# Side-chain preferences of a minibinder against a Hyphomicrobiales glycosyl transferase

The surface that this 71-residue minibinder covered on the Hyphomicrobiales glycosyl transferase was built from loops and two short helical segments, with exposed aromatic rings and prolines set among lysines and arginines. None of these binders was made or assayed, so every structure and outcome is computed rather than measured.

Target sequence: MQTVVCIRWGTEYGADYVNRLHRAVLRNVARPTRFVAFTDPIDGLDPAIEARPIPAIHLPPGLKPGPWRKLALWAADAAGTLGGLDGDLLFLDLDILVTGALDPLFDHAPGKLVLVRNPTQGRRDGIGNSSVMRFRAGSAPHLVADFEADAVAMSHRFDNEQIYVTKASRLPVAFWPKPWCPSFKHGLLPPWPVYLFRPPVLPAEARVVVFTGHPRPDEALAGRWPAKWYKKFYRSLPPVPWVADHWR

Starting binder sequence: GLEELFPPSMTPAEQQAFIAKVRAMDAEGEFTPSEIIIHFRFARDLDRAGGSSDDDDEEAEDAELQRRLRQ

A model of the two together, with the target as the first chain:
Amino acid sequence: MQTVVCIRWGTEYGADYVNRLHRAVLRNVARPTRFVAFTDPIDGLDPAIEARPIPAIHLPPGLKPGPWRKLALWAADAAGTLGGLDGDLLFLDLDILVTGALDPLFDHAPGKLVLVRNPTQGRRDGIGNSSVMRFRAGSAPHLVADFEADAVAMSHRFDNEQIYVTKASRLPVAFWPKPWCPSFKHGLLPPWPVYLFRPPVLPAEARVVVFTGHPRPDEALAGRWPAKWYKKFYRSLPPVPWVADHWR
Amino acid sequence: GLEELFPPSMTPAEQQAFIAKVRAMDAEGEFTPSEIIIHFRFARDLDRAGGSSDDDDEEAEDAELQRRLRQ
């Protein structure tokens, strides 16, 4: 049994993102696969989706929670908090686009924490992107316990959740093969200013295209890049029609 | 001019579309010619630097652009 999980909090991403991700996962697996959404609002979710409350994690009021909420999925009480999930979990952010078969992601680098390779060579050596992350449930419960013991100190030692998980999990780390999880902005767009007029090509080897911030998949499909007016010079792109094949 | 800054892969039609876009911005009073060059170089510098999944915040990007425009 393969298990895919996602997390949704707040109002930034609606139920439609979870519903589309669920359908995309089902289209791209051949093996038996369970999809679990950890979400507090359930309004608008497809009733076929297994929805669960987000596991508790104490974040102090002064900390911007954002991606730090993803630490909840590392909680020690996997049987209770994660609803009895065990084994390998493939985590997918809501703002990614599944474009190819996911089954190989469950075979790659067995026994390791698997992350997306940082797109810049010299900036974040060894640090992974957690938009597509596979880990064994319950394998590093100290991540939550240590963070909750002094979240302010931990947030100063580690700029973000991705750095914290990579450096503090004490798990062996691997990365997805480069072609599997390209960044839309940093990996697929042609060089500026070409990308203002020429949409990116979807590589045949891509399995998950990672969108970070804007544009989101629906915005890229529409040729929109929300930005302040004076950024039109570089925050603009044409419509990207192949997104429609996968954002459904 | 701007043609010196275009990458070799840019087609003549794309070059003309970009020039037309720049002229429209100038005609609307959005940018002076010197501001257009600053924006071009800033956009190129951002693109050449690459990025990461944990992008620098928009405030730092905006601050640097505004600093260049004030000079």

At the start, the binder's first helix lay against target Phe197 and Phe233, its second against Trp192 and Tyr234, and its third against Tyr230, Lys231 and Arg235. Residues numbered above 71 always belong to the target. Each variant was compared with its parent, the best design up to that point.

1. F31L scored above the parent and was carried forward. In the loop between the binder's first two helices, Phe31 had rested against target Trp229 and Tyr230. Leucine kept Trp229 but exchanged Tyr230 for Phe233, while binder Met25 also reached Trp229 and Lys21 gained a hydrogen bond to Ser236. A smaller, branched hydrophobe may have fitted among these rings more easily than another rigid ring.

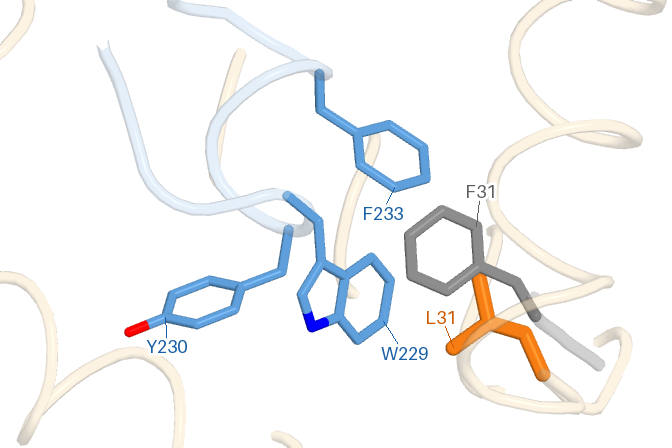
F31L with target Trp229, Tyr230 and Phe233, showing the old side chain in gray, the new one in orange and target residues in blue. These views use one predicted model apiece and draw its polar contacts as dashes; the text counts only contacts that most of the models share.

2. D54S was predicted to bind more weakly than the parent. Binder Asp54, in the loop before the third helix, had formed a salt bridge with target Lys185 and hydrogen bonds with His186 and Thr212. Serine held no lasting contact, and neighboring Ser53 lost its backbone hydrogen bond to Arg235. A short, neutral hydroxyl apparently could not stand in for the carboxylate.

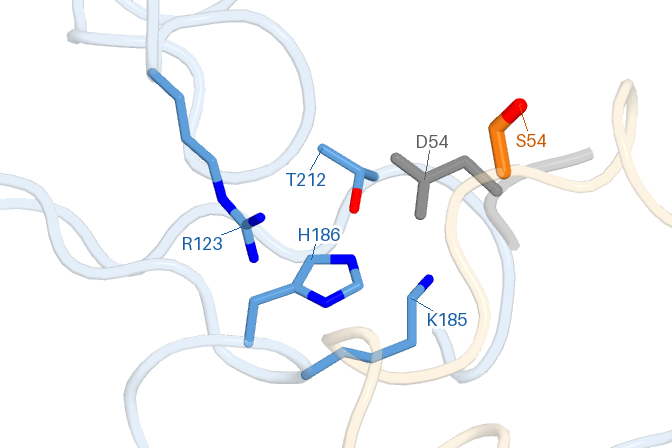
D54S with target Arg123, Lys185, His186 and Thr212.

3. G50S was far inferior to the parent by the score. In the loop just after the binder's second helix, both residues made a backbone hydrogen bond to target His186. Elsewhere, binder Met25 lost Trp229 and Lys232, and Asp47 lost Pro191, although Phe18 and Phe40 gained contacts. Glycine may have allowed a backbone turn that serine strained, but the contacts alone did not explain so large a drop.

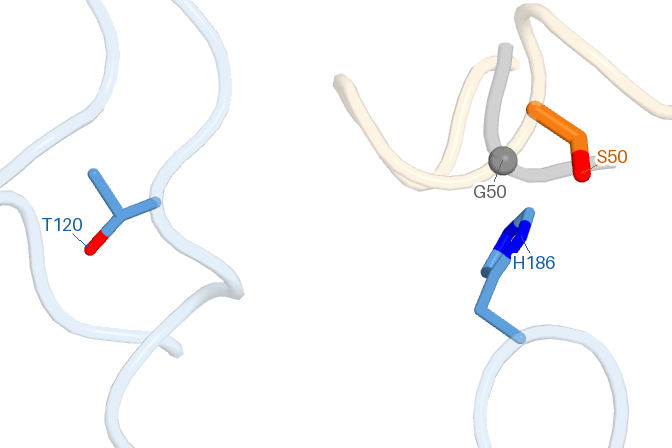
G50S with target Thr120 and His186.

4. P7M was much less likely to bind, by the model. Methionine met target Pro193 just as proline had, but farther along the binder's N-terminal loop, Ser9 lost its backbone hydrogen bond to Arg198 and Met10 came away from Phe197. Proline restricts the backbone, and that stiffness probably helped to position the residues that followed it.

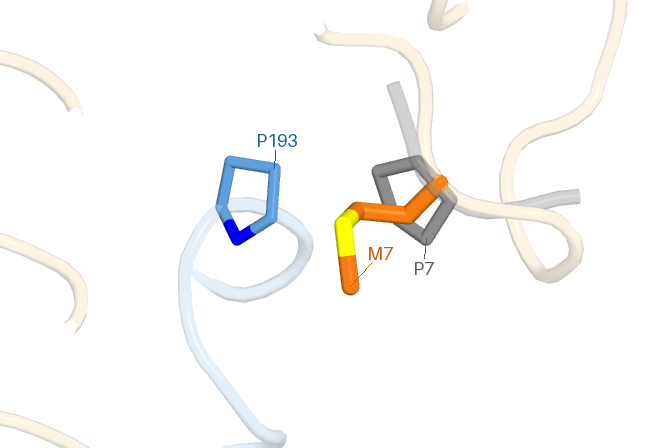
P7M beside target Pro193.

5. E28I scored far below the parent. Glu28, in the binder's first helix, had only grazed target Trp229, and isoleucine found no stable partner. Binder Glu30 gained a contact with Trp229, but along the helix Lys21 lost its hydrogen bond to Ser236, Val22 left Phe233 and Met25 left Lys232. The β-branched side chain may have disturbed how this helix sat on the target.

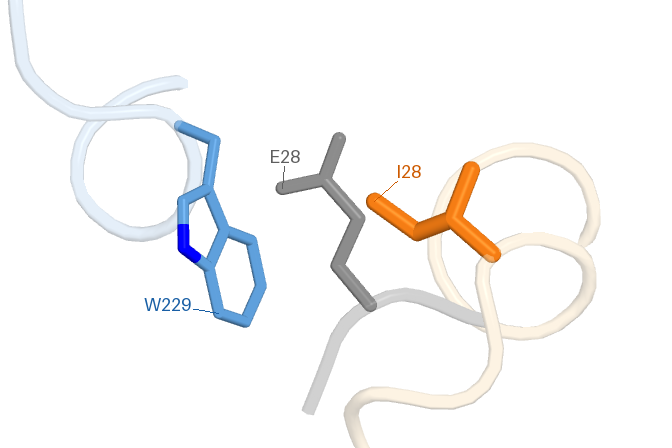
E28I near target Trp229.

6. G1Q scored about level with the parent, which was retained. Neither glycine nor glutamine at the binder's N-terminus engaged the target consistently. Binder Phe18 gained Pro193, and both it and Val22 lost Phe233, so some rearrangement of the first helix's contacts was possible with little net effect.

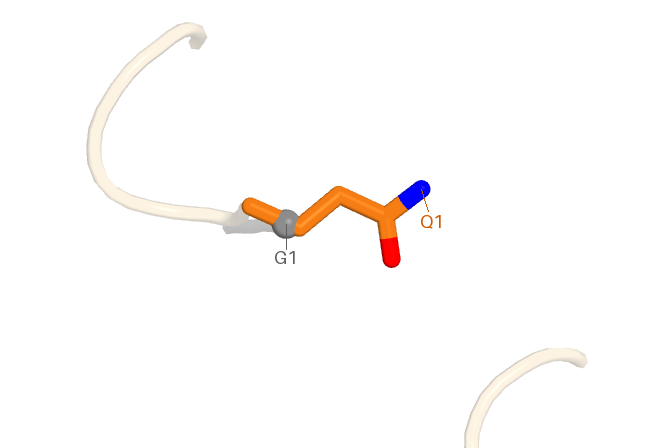
G1Q, with no target residue close enough to be drawn.

7. E28W was about as likely to bind as the parent, by the model, and was not kept. Tryptophan gave up the glutamate's faint contact with target Trp229, while binder Ala27 picked up that ring and Met25 lost it. Since so bulky a neutral residue was tolerated, the earlier isoleucine penalty more plausibly reflected side-chain shape than the loss of charge.

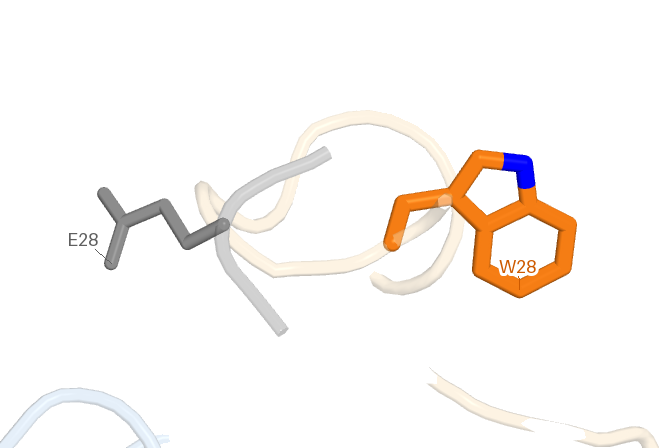
E28W, with the old binder laid onto the new pose and no target residue near enough to be drawn.

8. D54Y was predicted to bind much more weakly. Tyrosine replaced none of the aspartate's interactions with target Lys185, His186 and Thr212, and binder Ser52 and Ser53 both lost their hydrogen bonds to Arg235. Like serine, it removed the carboxylate, and the larger penalty suggested that the loop also struggled to accommodate the ring.

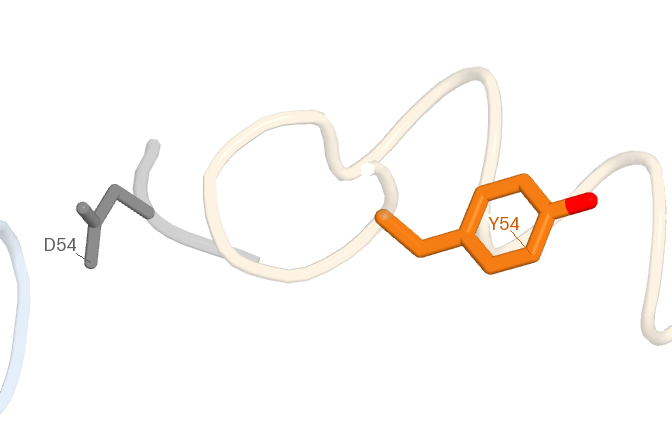
D54Y, with the old binder superimposed on the new pose and no target residue within drawing range.

9. A49W was inferior to the parent by the score. Ala49, at the end of the binder's second helix, had no persistent target contact, and tryptophan merely brushed Gln121. Meanwhile binder Asp47 lost Pro191, and Ser52 lost both Tyr234 and its hydrogen bond to Arg235. The added bulk seemed to unsettle the adjoining loop while offering little in return.

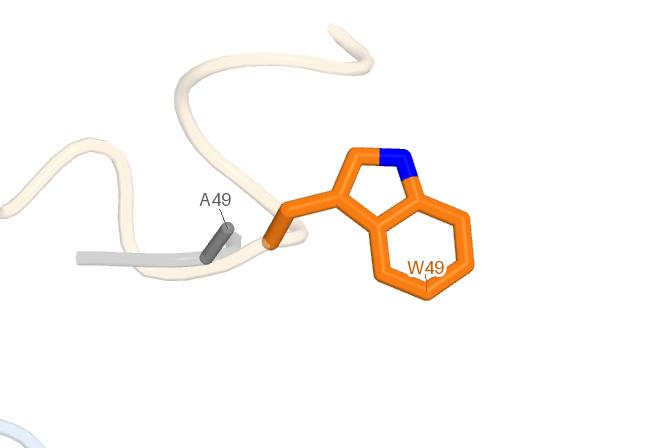
A49W, with no target residue close enough to appear.

10. E61Q made the binder less likely to bind, by the model. From the third helix, Glu61 had formed a salt bridge with target Lys231 and had both leaned on Tyr234 and hydrogen-bonded to it. Glutamine kept only a marginal contact with Tyr234, and a new salt bridge from binder Asp55 to Arg235 did not compensate. Because the two side chains are nearly the same size, charge was the likely difference.

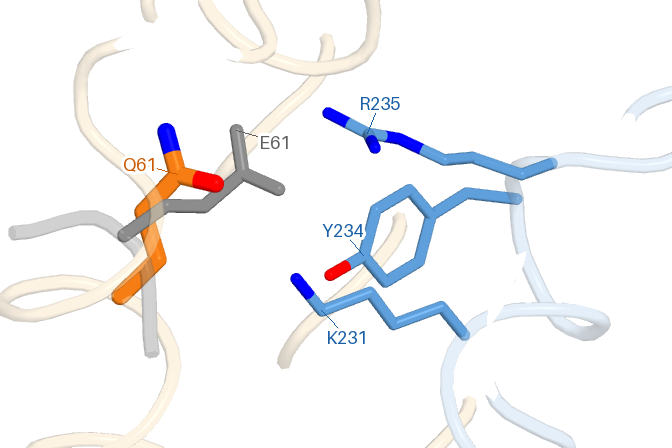
E61Q with target Lys231, Tyr234 and Arg235.

11. S52P was predicted to bind more tightly and became the new parent, alongside F31L. Ser52, in the loop between the binder's second and third helices, had touched target Tyr234 and hydrogen-bonded to Arg235. Proline gave up that bond and nestled against Trp225, Tyr234 and Arg235, while binder Asp55 gained a hydrogen bond to the backbone of His214. Proline rings sit well against aromatic faces, and this one may also have stiffened the loop in a useful shape.

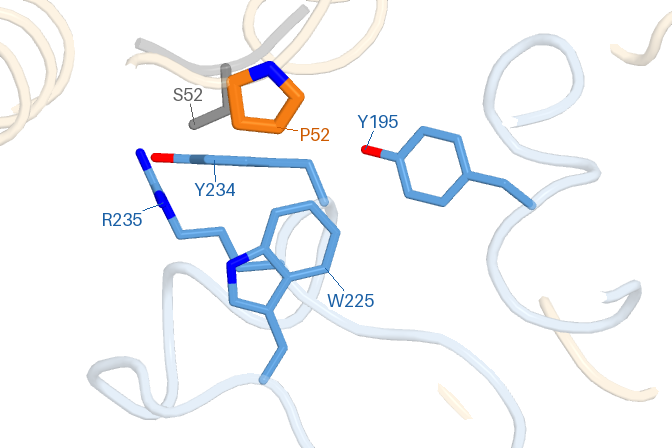
S52P with target Tyr195, Trp225, Tyr234 and Arg235.

12. M25V scored below the new parent. From the binder's first helix, Met25 had spanned target Trp229, Tyr230 and Phe233, whereas valine reached only Trp229. Binder Ser53 gained a backbone hydrogen bond to Lys185, but this did not offset the change. Methionine's length and flexibility probably let it follow an uneven aromatic surface that valine was too short to cover.

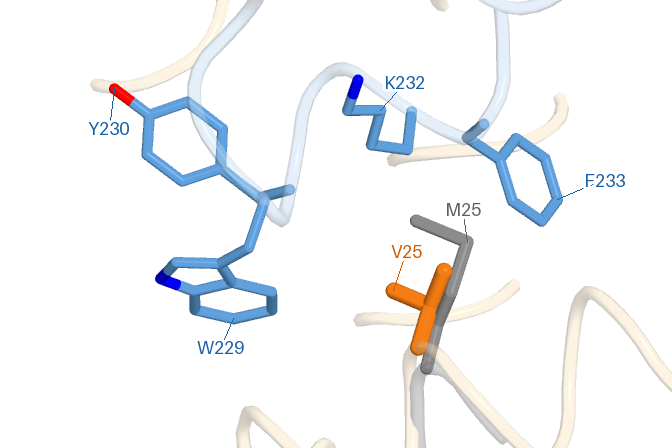
M25V with target Trp229, Tyr230, Lys232 and Phe233.

13. With D62L, binding was predicted to be weaker. Asp62, in the binder's third helix, had made a hydrogen bond to target Tyr230 and a salt bridge to Lys231. Leucine still lay against both residues but could supply neither polar interaction, and binder Asp55 lost its bond to His214. Filling the space was apparently not enough beside this lysine.

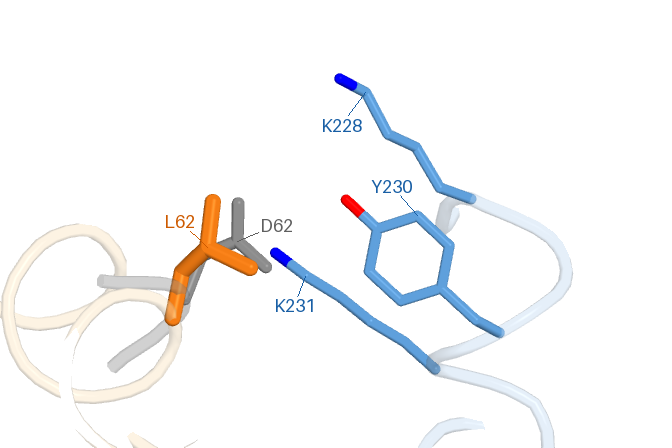
D62L with target Lys228, Tyr230 and Lys231.

14. T11E left the score essentially unchanged, and the parent stood. Just before the binder's first helix, threonine and glutamate alike only skimmed target Arg198, and no other contacts changed. The added negative charge formed no salt bridge, perhaps because it was poorly placed to meet the arginine.

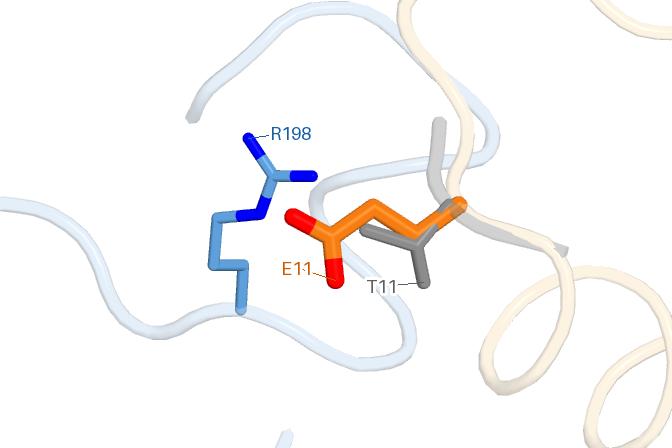
T11E near target Arg198.

15. Q66V was predicted to bind about as tightly as the parent and was not retained. Gln66, late in the binder's third helix, had made glancing contact with target Tyr230, which valine did not keep. Binder Met25 and Asp62 also lost Tyr230, including the aspartate's hydrogen bond. That this cost so little hinted that the salt bridge was the more valuable part of Asp62's contribution.

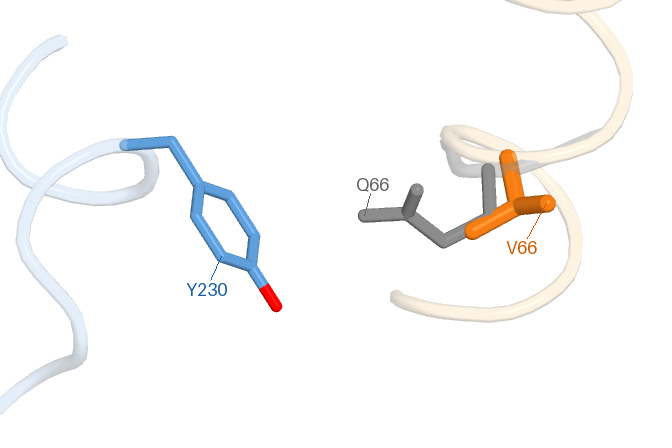
Q66V near target Tyr230.

16. L5F was superior by the score and joined F31L and S52P in the parent. Leu5, in the binder's N-terminal loop, had made no sustained contact, but phenylalanine reached target Trp192. Nearby Pro7 gained Pro191 and Val194, although the first helix shed some contacts, including the hydrogen bond from Lys21 to Ser236. The aromatic pairing probably helped seat the loop on this hydrophobic stretch.

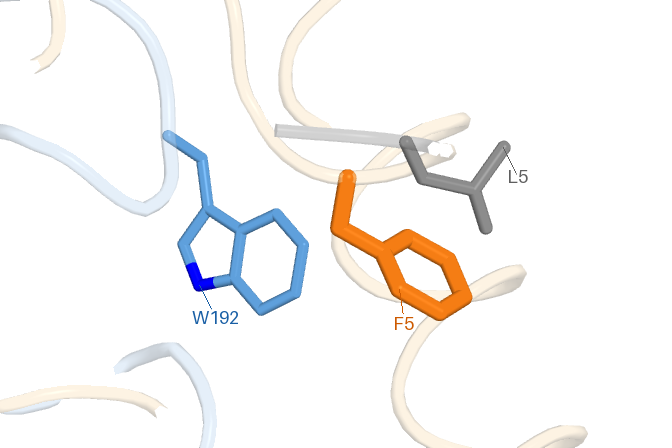
L5F beside target Trp192.

17. L46E was less likely to bind than the parent, by the model. Leu46, in the binder's second helix, had lain against target Tyr234, while glutamate made only slight contact with Tyr234 and Arg235. Binder Pro52 exchanged those same residues for Leu189 and Tyr195. Despite the nearby arginine, this position seemed to need a nonpolar side chain to cover the tyrosine ring.

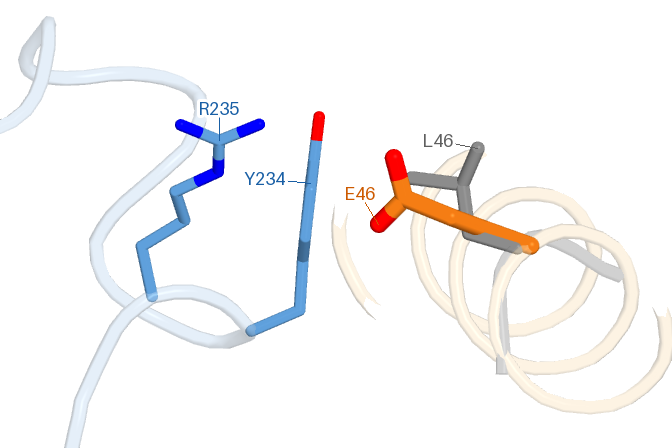
L46E with target Tyr234 and Arg235.

18. F40L scored above the parent and was kept. In the binder's second helix, leucine contacted target Trp192 and Phe233 just as phenylalanine had. The gains lay elsewhere: binder Lys21 met Leu196, Met25 met Trp229 and His39 met Tyr230. The smaller side chain may have let the surrounding helices settle closer while preserving the hydrophobic link between the two rings.

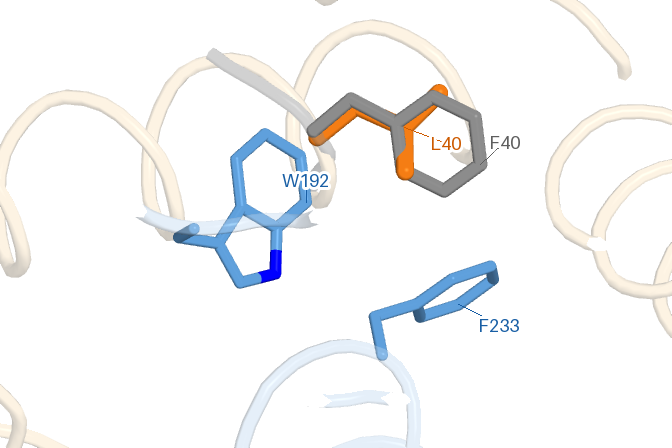
F40L with target Trp192 and Phe233.

The best design overall combined L5F, F31L, F40L and S52P. It scored far above the starting binder, and its interface was predicted with confidence.

Final binder sequence: GLEEFFPPSMTPAEQQAFIAKVRAMDAEGELTPSEIIIHLRFARDLDRAGGPSDDDDEEAEDAELQRRLRQ

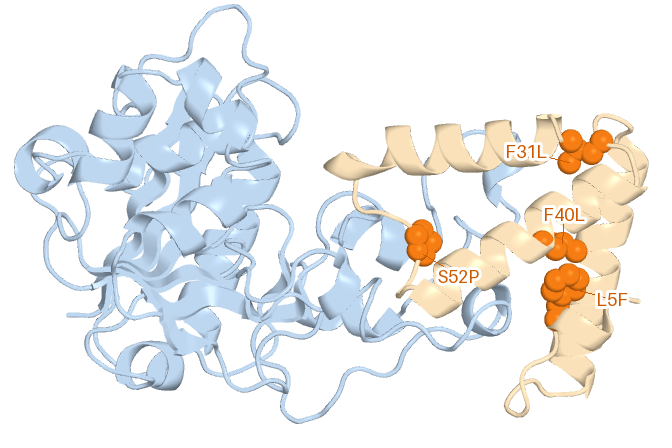
The whole final complex, with the target in pale blue, the binder in pale orange and the side chains that differ from the start as orange spheres.

The predictions favored a binder that covered the target's exposed rings with well-fitted hydrophobic side chains. On the binder, this meant phenylalanine at position 5 against Trp192, the reach of Met25 toward Trp229 and Phe233, nonpolar Leu46 on Tyr234, and Pro52 against Trp225 and Tyr234. Larger was not always better, since leucine was preferred to phenylalanine at positions 31 and 40, both beside Phe233. Binder Phe18, Ala43 and Asp47 also lay against Trp192 in the model, though no variant probed them.

Around that hydrophobic center, the predictions favored carboxylates with definite basic partners: binder Asp54 with Lys185, and Glu61 and Asp62 with Lys231. Merely placing an acid near an arginine brought nothing at position 11 and was penalized at position 46. The predictions also argued against replacing binder Pro7 or Gly50, which probably shaped their loops, and against tryptophan at position 49 or isoleucine at position 28. Peripheral positions 1, 11 and 66 tolerated the mutations tried, with no predicted gain in binding.